Designing a minibinder for a Bacillaceae lipoprotein

The target, a lipoprotein from Bacillaceae or possibly one domain of it: MKKITNNLLAFSAVLMLSACGADSEAEIVMDAQIEQQSTKPYHGVASNTDQNDVDIHLQSAVVVYADNAGYYLRQTINHLESIAPLFEDDTLGEHEVKAIQRVIIYIKEKSVDFMAQERPMEFDGFHNINLSLLTEIDALERVLDNMETPISPLQIQNARVYYENSVISHQQLEMEYQSLAEELGFY

The starting binder, 66 residues long: SSSPLSPEDEAKLVRIIRMWLRDIEDDADDDDDDDAAARYLDKALKIAINNLSPSALSVIISFILS

Modelled complex:
Amino acid sequence: MKKITNNLLAFSAVLMLSACGADSEAEIVMDAQIEQQSTKPYHGVASNTDQNDVDIHLQSAVVVYADNAGYYLRQTINHLESIAPLFEDDTLGEHEVKAIQRVIIYIKEKSVDFMAQERPMEFDGFHNINLSLLTEIDALERVLDNMETPISPLQIQNARVYYENSVISHQQLEMEYQSLAEELGFY
Amino acid sequence: SSSPLSPEDEAKLVRIIRMWLRDIEDDADDDDDDDAAARYLDKALKIAINNLSPSALSVIISFILS
Repeated sequence: MKKITNNLLAFSAVLMLSACGADSEAEIVMDAQIEQQSTKPYHGVASNTDQNDVDIHLQSAVVVYADNAGYYLRQTINHLESIAPLFEDDTLGEHEVKAIQRVIIYIKEKSVDFMAQERPMEFDGFHNINLSLLTEIDALERVLDNMETPISPLQIQNARVYYENSVISHQQLEMEYQSLAEELGFY
Repeated sequence: SSSPLSPEDEAKLVRIIRMWLRDIEDDADDDDDDDAAARYLDKALKIAINNLSPSALSVIISFILS
């Protein structure tokens, strides 16, 4: 049982509710060089000429969020790809299970950081697909947590299905990001 | 501010928040996890407050206090 006292958690929750404010750490210096430029020709230049004063503020907030979303996409796919070889065989040892569990922890950390930001309404569809991705990550984690030695082939196959569904959901998330980049004029 | 989620999406978000909170419960014995746990919990609660109905939020708070 975790030793975290309920009093500490309850106190932190009350402080968080009352202290909700500017949590933006200003280091949004991301090299989120999202490869969207190759998929978005500069024909969006026509919208560029009219974005001087009114749209600059709105685009700045949406562009910052999009940069963070691109970073989130990059980090999560890098982690998902790192464990793909572990699902190629019908065997998983304890070492491989722990490696997958570490990858899940990293994905969860990135997801909570990304989702804590205020979301522009343009990204509501992206958000909903991300919820689907994370439900597959939760299912994968639960199967791994319930594995017993010796690990059965059925447990391995269940984990593989949830992993594959995660990759599919991530691909859908990338497609939604690409659609948004085209609609909003990202270069 | 917060747009209401569909009931299905709200249930997914509740499930995801509980997924994040399980990490705090599992590793509380480590030396440096109290500060990390507080930050992780704070982010999860901010997300819940901004996106969940009051009834769904009470489920999350009850889970934390259990």

The site is mostly helical. The binder's first helix lies against a nonpolar patch of the target that includes Val112, Met115, Leu131 and Leu134, bordered by charged Lys108, Asp138 and Glu141. Its second helix reaches the target's Asp113, Ala116 and N-terminal helix. All structures and effects on binding here come from computation, not experiment.

Each round makes substitutions in the binder and compares the result with the current lead, initially the starting design.

1. Problem: Are D26T and A28F predicted to improve binding, or are they a liability? Solution: Neither; the pair looks neutral. Both positions are in the first helix, and neither holds a steady contact with the target before or after. The binder shifts, but the new aromatic ring finds no partner. The lead stays.

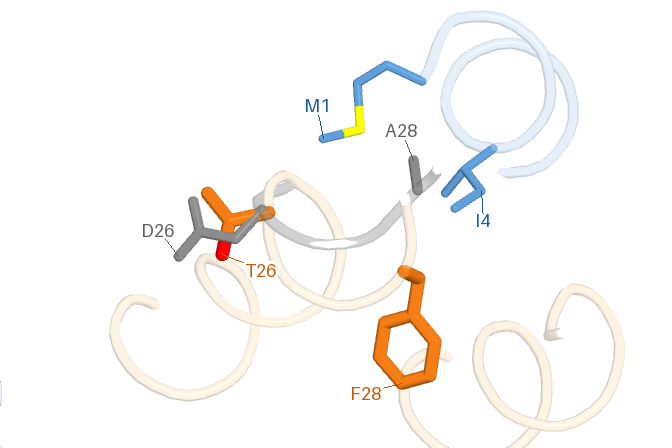
D26T and A28F near target Met1 and Ile4, with the old binder overlaid on the new pose; old side chains are gray, new ones orange and target residues blue. Only one of the repeated predictions is pictured each time, with dashes for its possible hydrogen bonds; the text counts only contacts that most of the models share.

2. Problem: Evaluate the effect of R22L and E25T on predicted affinity. Solution: It falls sharply. In the first helix, Arg22 forms salt bridges with the target's Asp138 and Glu141, while Glu25 only grazes its Met1. The variant cannot be placed reliably. Losing a positive charge beside two carboxylates is the likelier cause.

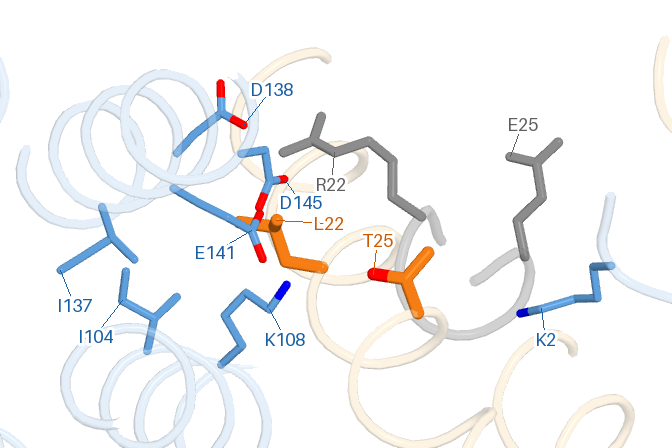
R22L and E25T laid onto the earlier pose, near target Lys108, Asp138 and Glu141.

3. Problem: Would R22M and D29A help or hurt the modelled interaction? Solution: Hurt, badly. Methionine is long and flexible like arginine but uncharged, and Met22 makes no lasting contact. The binder moves, and its Arg15 loses a hydrogen bond to target Thr135 and some packing. Position 29 is off the interface either way, so suspicion again falls on position 22.

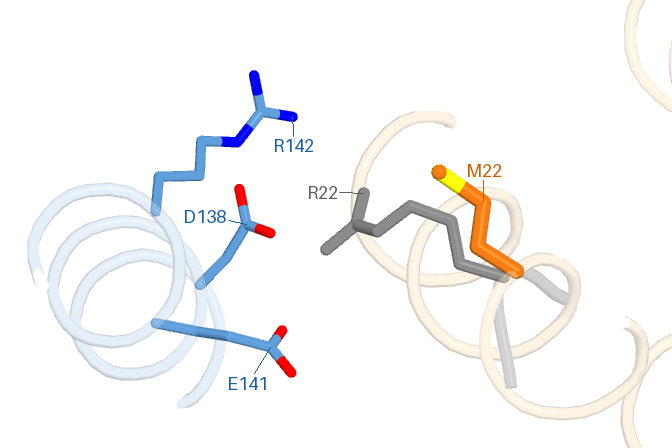
R22M with target Asp138, Glu141 and Arg142.

4. Problem: State whether M19L and D29T are predicted to be favourable or unfavourable. Solution: Strongly unfavourable. Met19, in the first helix, rests against the target's Lys108, Ile137 and Asp138, while Asp29 has no stable partner. No convincing bound arrangement emerges. Branched, wholly nonpolar leucine may fit this charged rim poorly, though D29T could contribute.

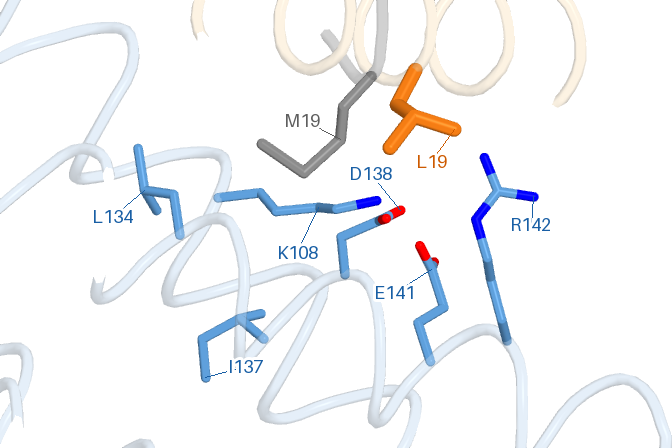
M19L among target Lys108, Ile137, Asp138 and Glu141.

5. Problem: Do R15L and L41D weaken predicted binding? Solution: Yes, greatly, and the binder's placement becomes uncertain. Arg15, in the first helix, forms a salt bridge with target Asp138 and a hydrogen bond to the backbone of target Thr135; leucine's side chain can make neither. Leu41, in the second helix, only brushes target Leu9, but a charge there might disturb the binder's fold. Either could be responsible.

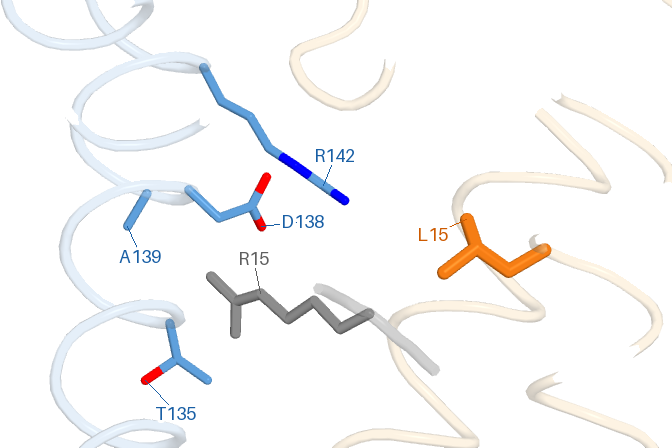
R15L laid onto the earlier pose, near target Thr135, Asp138 and Arg142.

6. Problem: What is your best estimate of whether L5I and I16T strengthen, weaken or preserve binding? Solution: They weaken it severely, by this prediction. Ile16, in the first helix, packs against the target's Leu131, Leu134 and Thr135; the smaller threonine reaches only Leu134. Loop residue 5 loses faint contact with target His127 and Asn128, and binder Arg15 slips off target Thr135. Lost packing at position 16 is a plausible explanation.

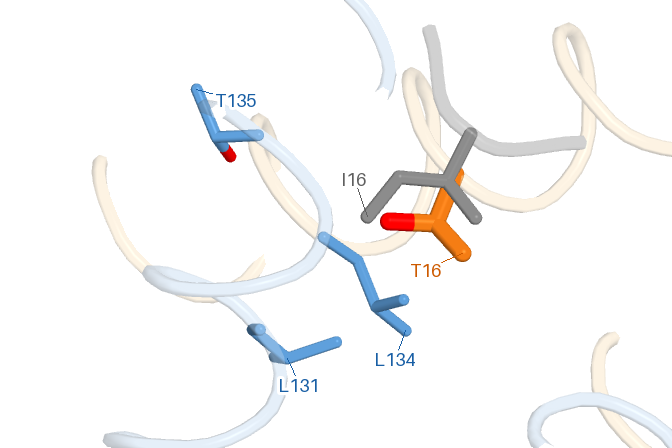
I16T with target Leu131, Leu134 and Thr135.

7. Problem: Are D9N and N51D expected to be an improvement or a liability? Solution: An improvement. In the first helix, Asp9 hardly meets the target's Asn128 and Leu131, whereas Asn9 packs against both and hydrogen-bonds to Asn128. In the second helix, Asp51 turns marginal contacts into a salt bridge with target Arg119 and a hydrogen bond to target His127. Both residues seem better matched to their neighbours in the shifted pose, and the pair is carried forward as the current lead.

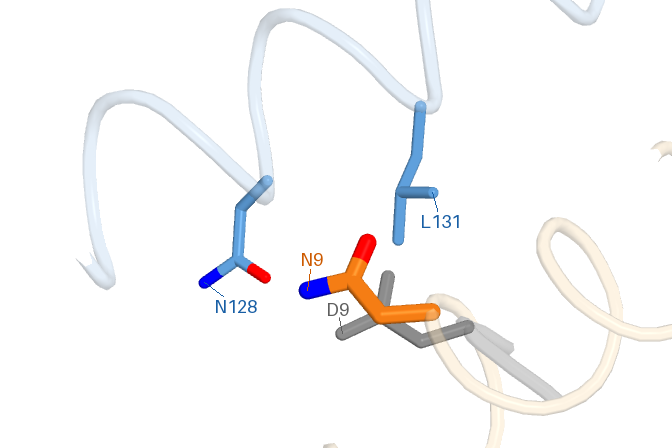
D9N with target Asn128 and Leu131.

8. Problem: Evaluate how M19N and E25M affect computed affinity. Solution: There is no discernible effect. Asn19 trades some of methionine's packing for hydrogen bonds to the target's Asp138 and Glu141, which may explain why it is tolerated where leucine apparently is not. Position 25 stays out of contact. As the pose moves, binder Ile49 gains target Phe11, but binder Arg15 loses its salt bridge. The lead is unchanged.

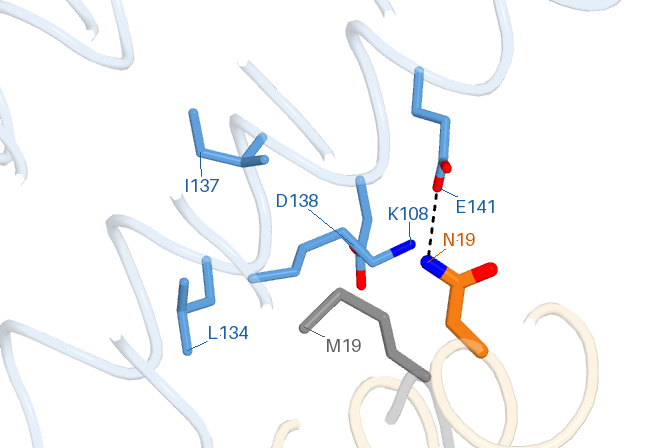
M19N with target Lys108, Asp138 and Glu141.

9. Problem: Would W20F and D51N help or hurt predicted binding? Solution: Neither, really. Trp20, in the first helix, hydrogen-bonds to the target's Ser111 and Lys108 backbone. Phenylalanine cannot, but it still covers target Ser111, Val112 and Met115, suggesting that aromatic packing is what counts. Asn51 retains a hydrogen bond to target Arg119, without the salt bridge or the His127 bond. Neither substitution is kept.

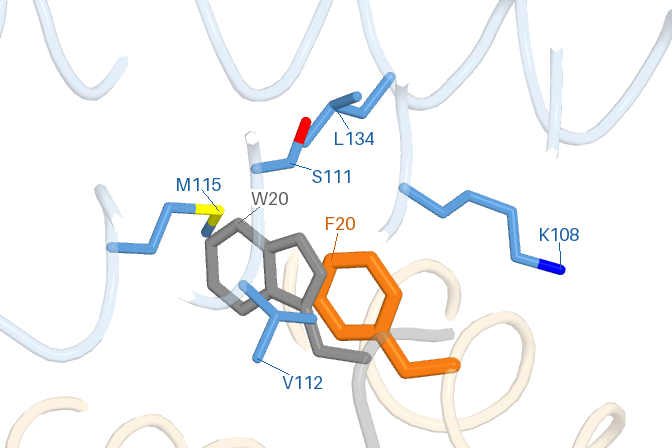
W20F against target Lys108, Ser111, Val112 and Met115.

10. Problem: State whether I16H and S66R look favourable in the model. Solution: They look neutral, so the lead holds. His16 gives up target Leu131, keeps Leu134, adds Lys108 and hydrogen-bonds to Asp138. Binder Met19 and Trp20 gain packing in the altered pose, perhaps offsetting Arg15's lost salt bridge. At the binder's C-terminus, Arg66 loses serine's glancing contact with target Ile4.

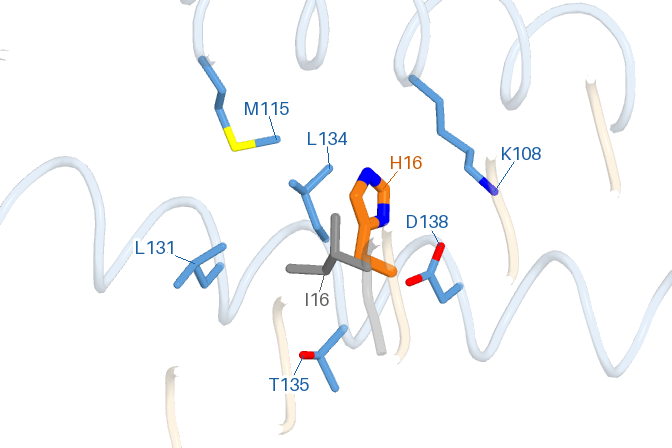
I16H with target Lys108, Leu131, Leu134 and Asp138.

11. Problem: Do E25A and L65N weaken modelled binding? Solution: No, it looks unaffected. Position 25 remains unengaged, and Leu65, in the third helix, only skims the target's Leu8 and Ser12, so asparagine has little to lose. Both are set aside.

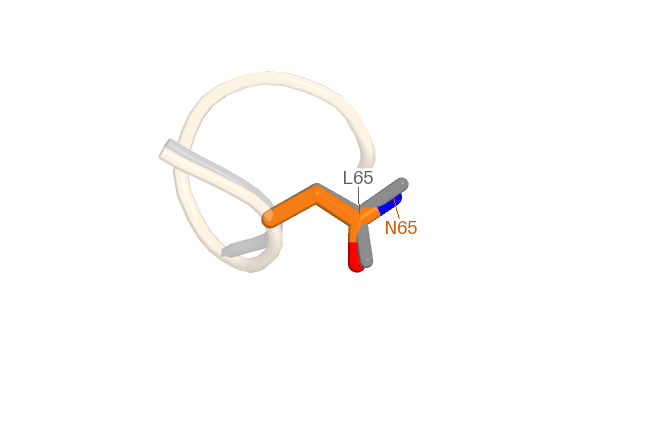
L65N with the old binder overlaid on the new pose and no target residue close enough to draw.

12. Problem: Would you estimate that I16L and D51I strengthen, weaken or preserve binding? Solution: They weaken it drastically, by this prediction, leaving no trustworthy pose. Ile51 cannot reproduce aspartate's polar bonds to the target's Arg119 and His127. Leucine branches differently from Ile16 and may sit poorly on target Leu131 and Leu134, without histidine's compensating hydrogen bond. The two effects cannot be separated.

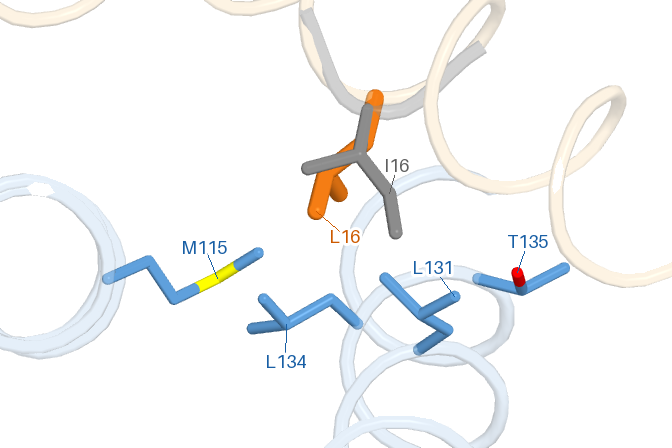
I16L laid onto the earlier pose, near target Met115, Leu131 and Leu134.

13. Problem: Are S1E and L5K predicted to be a benefit or a liability? Solution: Neither. These N-terminal loop positions lose light contacts with the target, Ser1 with Glu118 and Met121, and Leu5 with His127 and Asn128. Binder Ser2 and Pro4 gain contacts, while Asp51 loses its bond to target His127. The loop seems adaptable, and the lead stands.

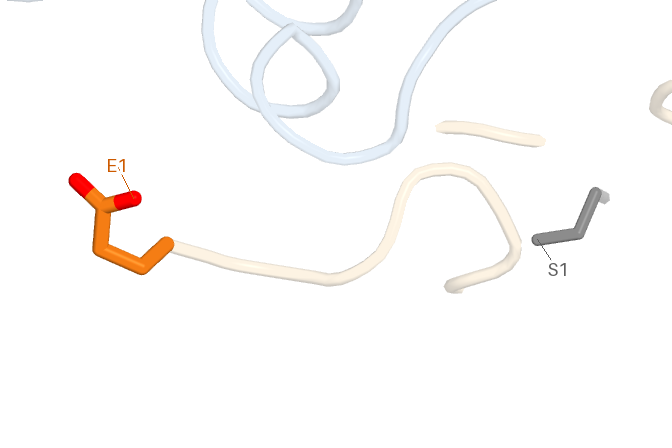
S1E with the old binder overlaid on the new pose and no target residue within drawing range.

14. Problem: Evaluate the expected effect of R22N and I24D on affinity. Solution: It drops steeply. Asn22 loses both of arginine's salt bridges, and Asp24, also in the first helix, loses a slight contact with target Asn7. The binder shifts, separating its Asp23 from target Lys108. Alongside rounds 2 and 3, this suggests that position 22 needs charge and reach, and that polarity alone is insufficient.

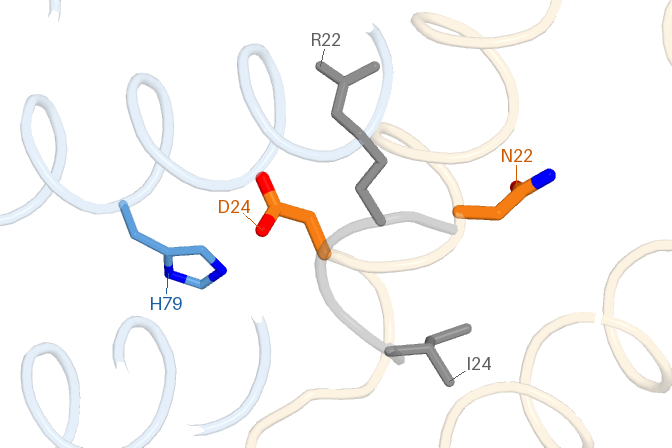
R22N and I24D near target His79, with the old binder overlaid on the new pose.

15. Problem: Would K43A and I47K help or hurt in the model? Solution: Hurt, heavily, with no dependable binding geometry left. In the second helix, Lys43 pairs with the target's Asp113, and Ile47 packs against its Val112, Met115 and Ala116. Alanine cannot make that salt bridge, and lysine brings a charge to a nonpolar patch. Both probably cost something.

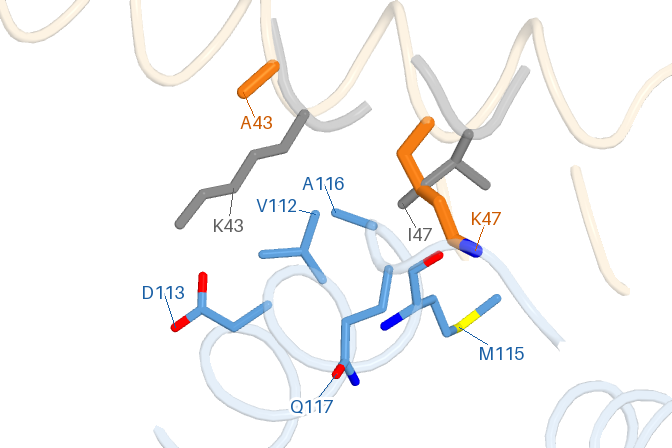
K43A and I47K laid onto the earlier pose, near target Val112, Asp113, Met115 and Ala116.

16. Problem: State whether D34F and Y40T are predicted to be favourable or unfavourable. Solution: Favourable, and they give a new lead. Both are in the second helix. Asp34 has no regular partner, whereas Phe34 packs against the target's Ile4, a natural nonpolar match. Thr40 keeps just a trace of tyrosine's contact with target Val112. The new packing may drive the gain, or the smaller residue may let the binder settle into its shifted pose.

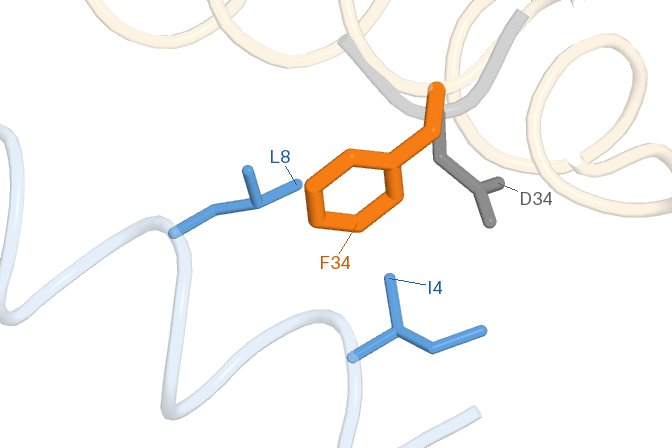
D34F near target Ile4 and Leu8, with the old binder overlaid on the new pose.

The best design overall carries D9N, D34F, Y40T and N51D. Its interface is confidently modelled, and it is predicted to bind better than the starting design.

Its sequence: SSSPLSPENEAKLVRIIRMWLRDIEDDADDDDDFDAAARTLDKALKIAINDLSPSALSVIISFILS

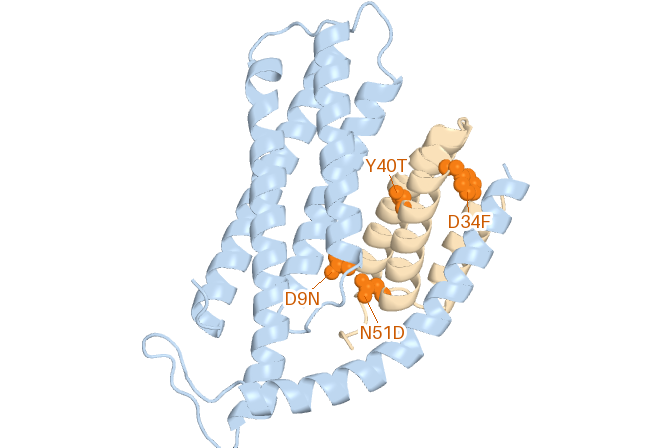
The final complex, with the target pale blue, the binder pale orange and side chains that differ from the start as orange spheres.

For this target, the predictions favour nonpolar packing ringed by matched charges. On the binder's first helix, that means arginine at 22 for target Asp138 and Glu141, an aromatic at 20 over target Val112 and Met115, and probably arginine at 15. Position 16 accepts isoleucine or histidine, and 19 accepts methionine or asparagine. On the second helix, they favour keeping Lys43 beside target Asp113 and Ile47 on the nonpolar patch.

The gains come in pairs: binder Asn9 facing target Asn128 with Asp51 facing target Arg119, although asparagine also serves at 51, and binder Phe34 on target Ile4 with the smaller Thr40. The binder's termini and positions 25, 26 and 28 seem forgiving.

The predictions argue most consistently against an uncharged residue at 22. With less certainty, since each comes with a second substitution, they also disfavour leucine at 15, 16 or 19, threonine at 16, isoleucine at 51, alanine at 43 and a charge at 24, 41 or 47.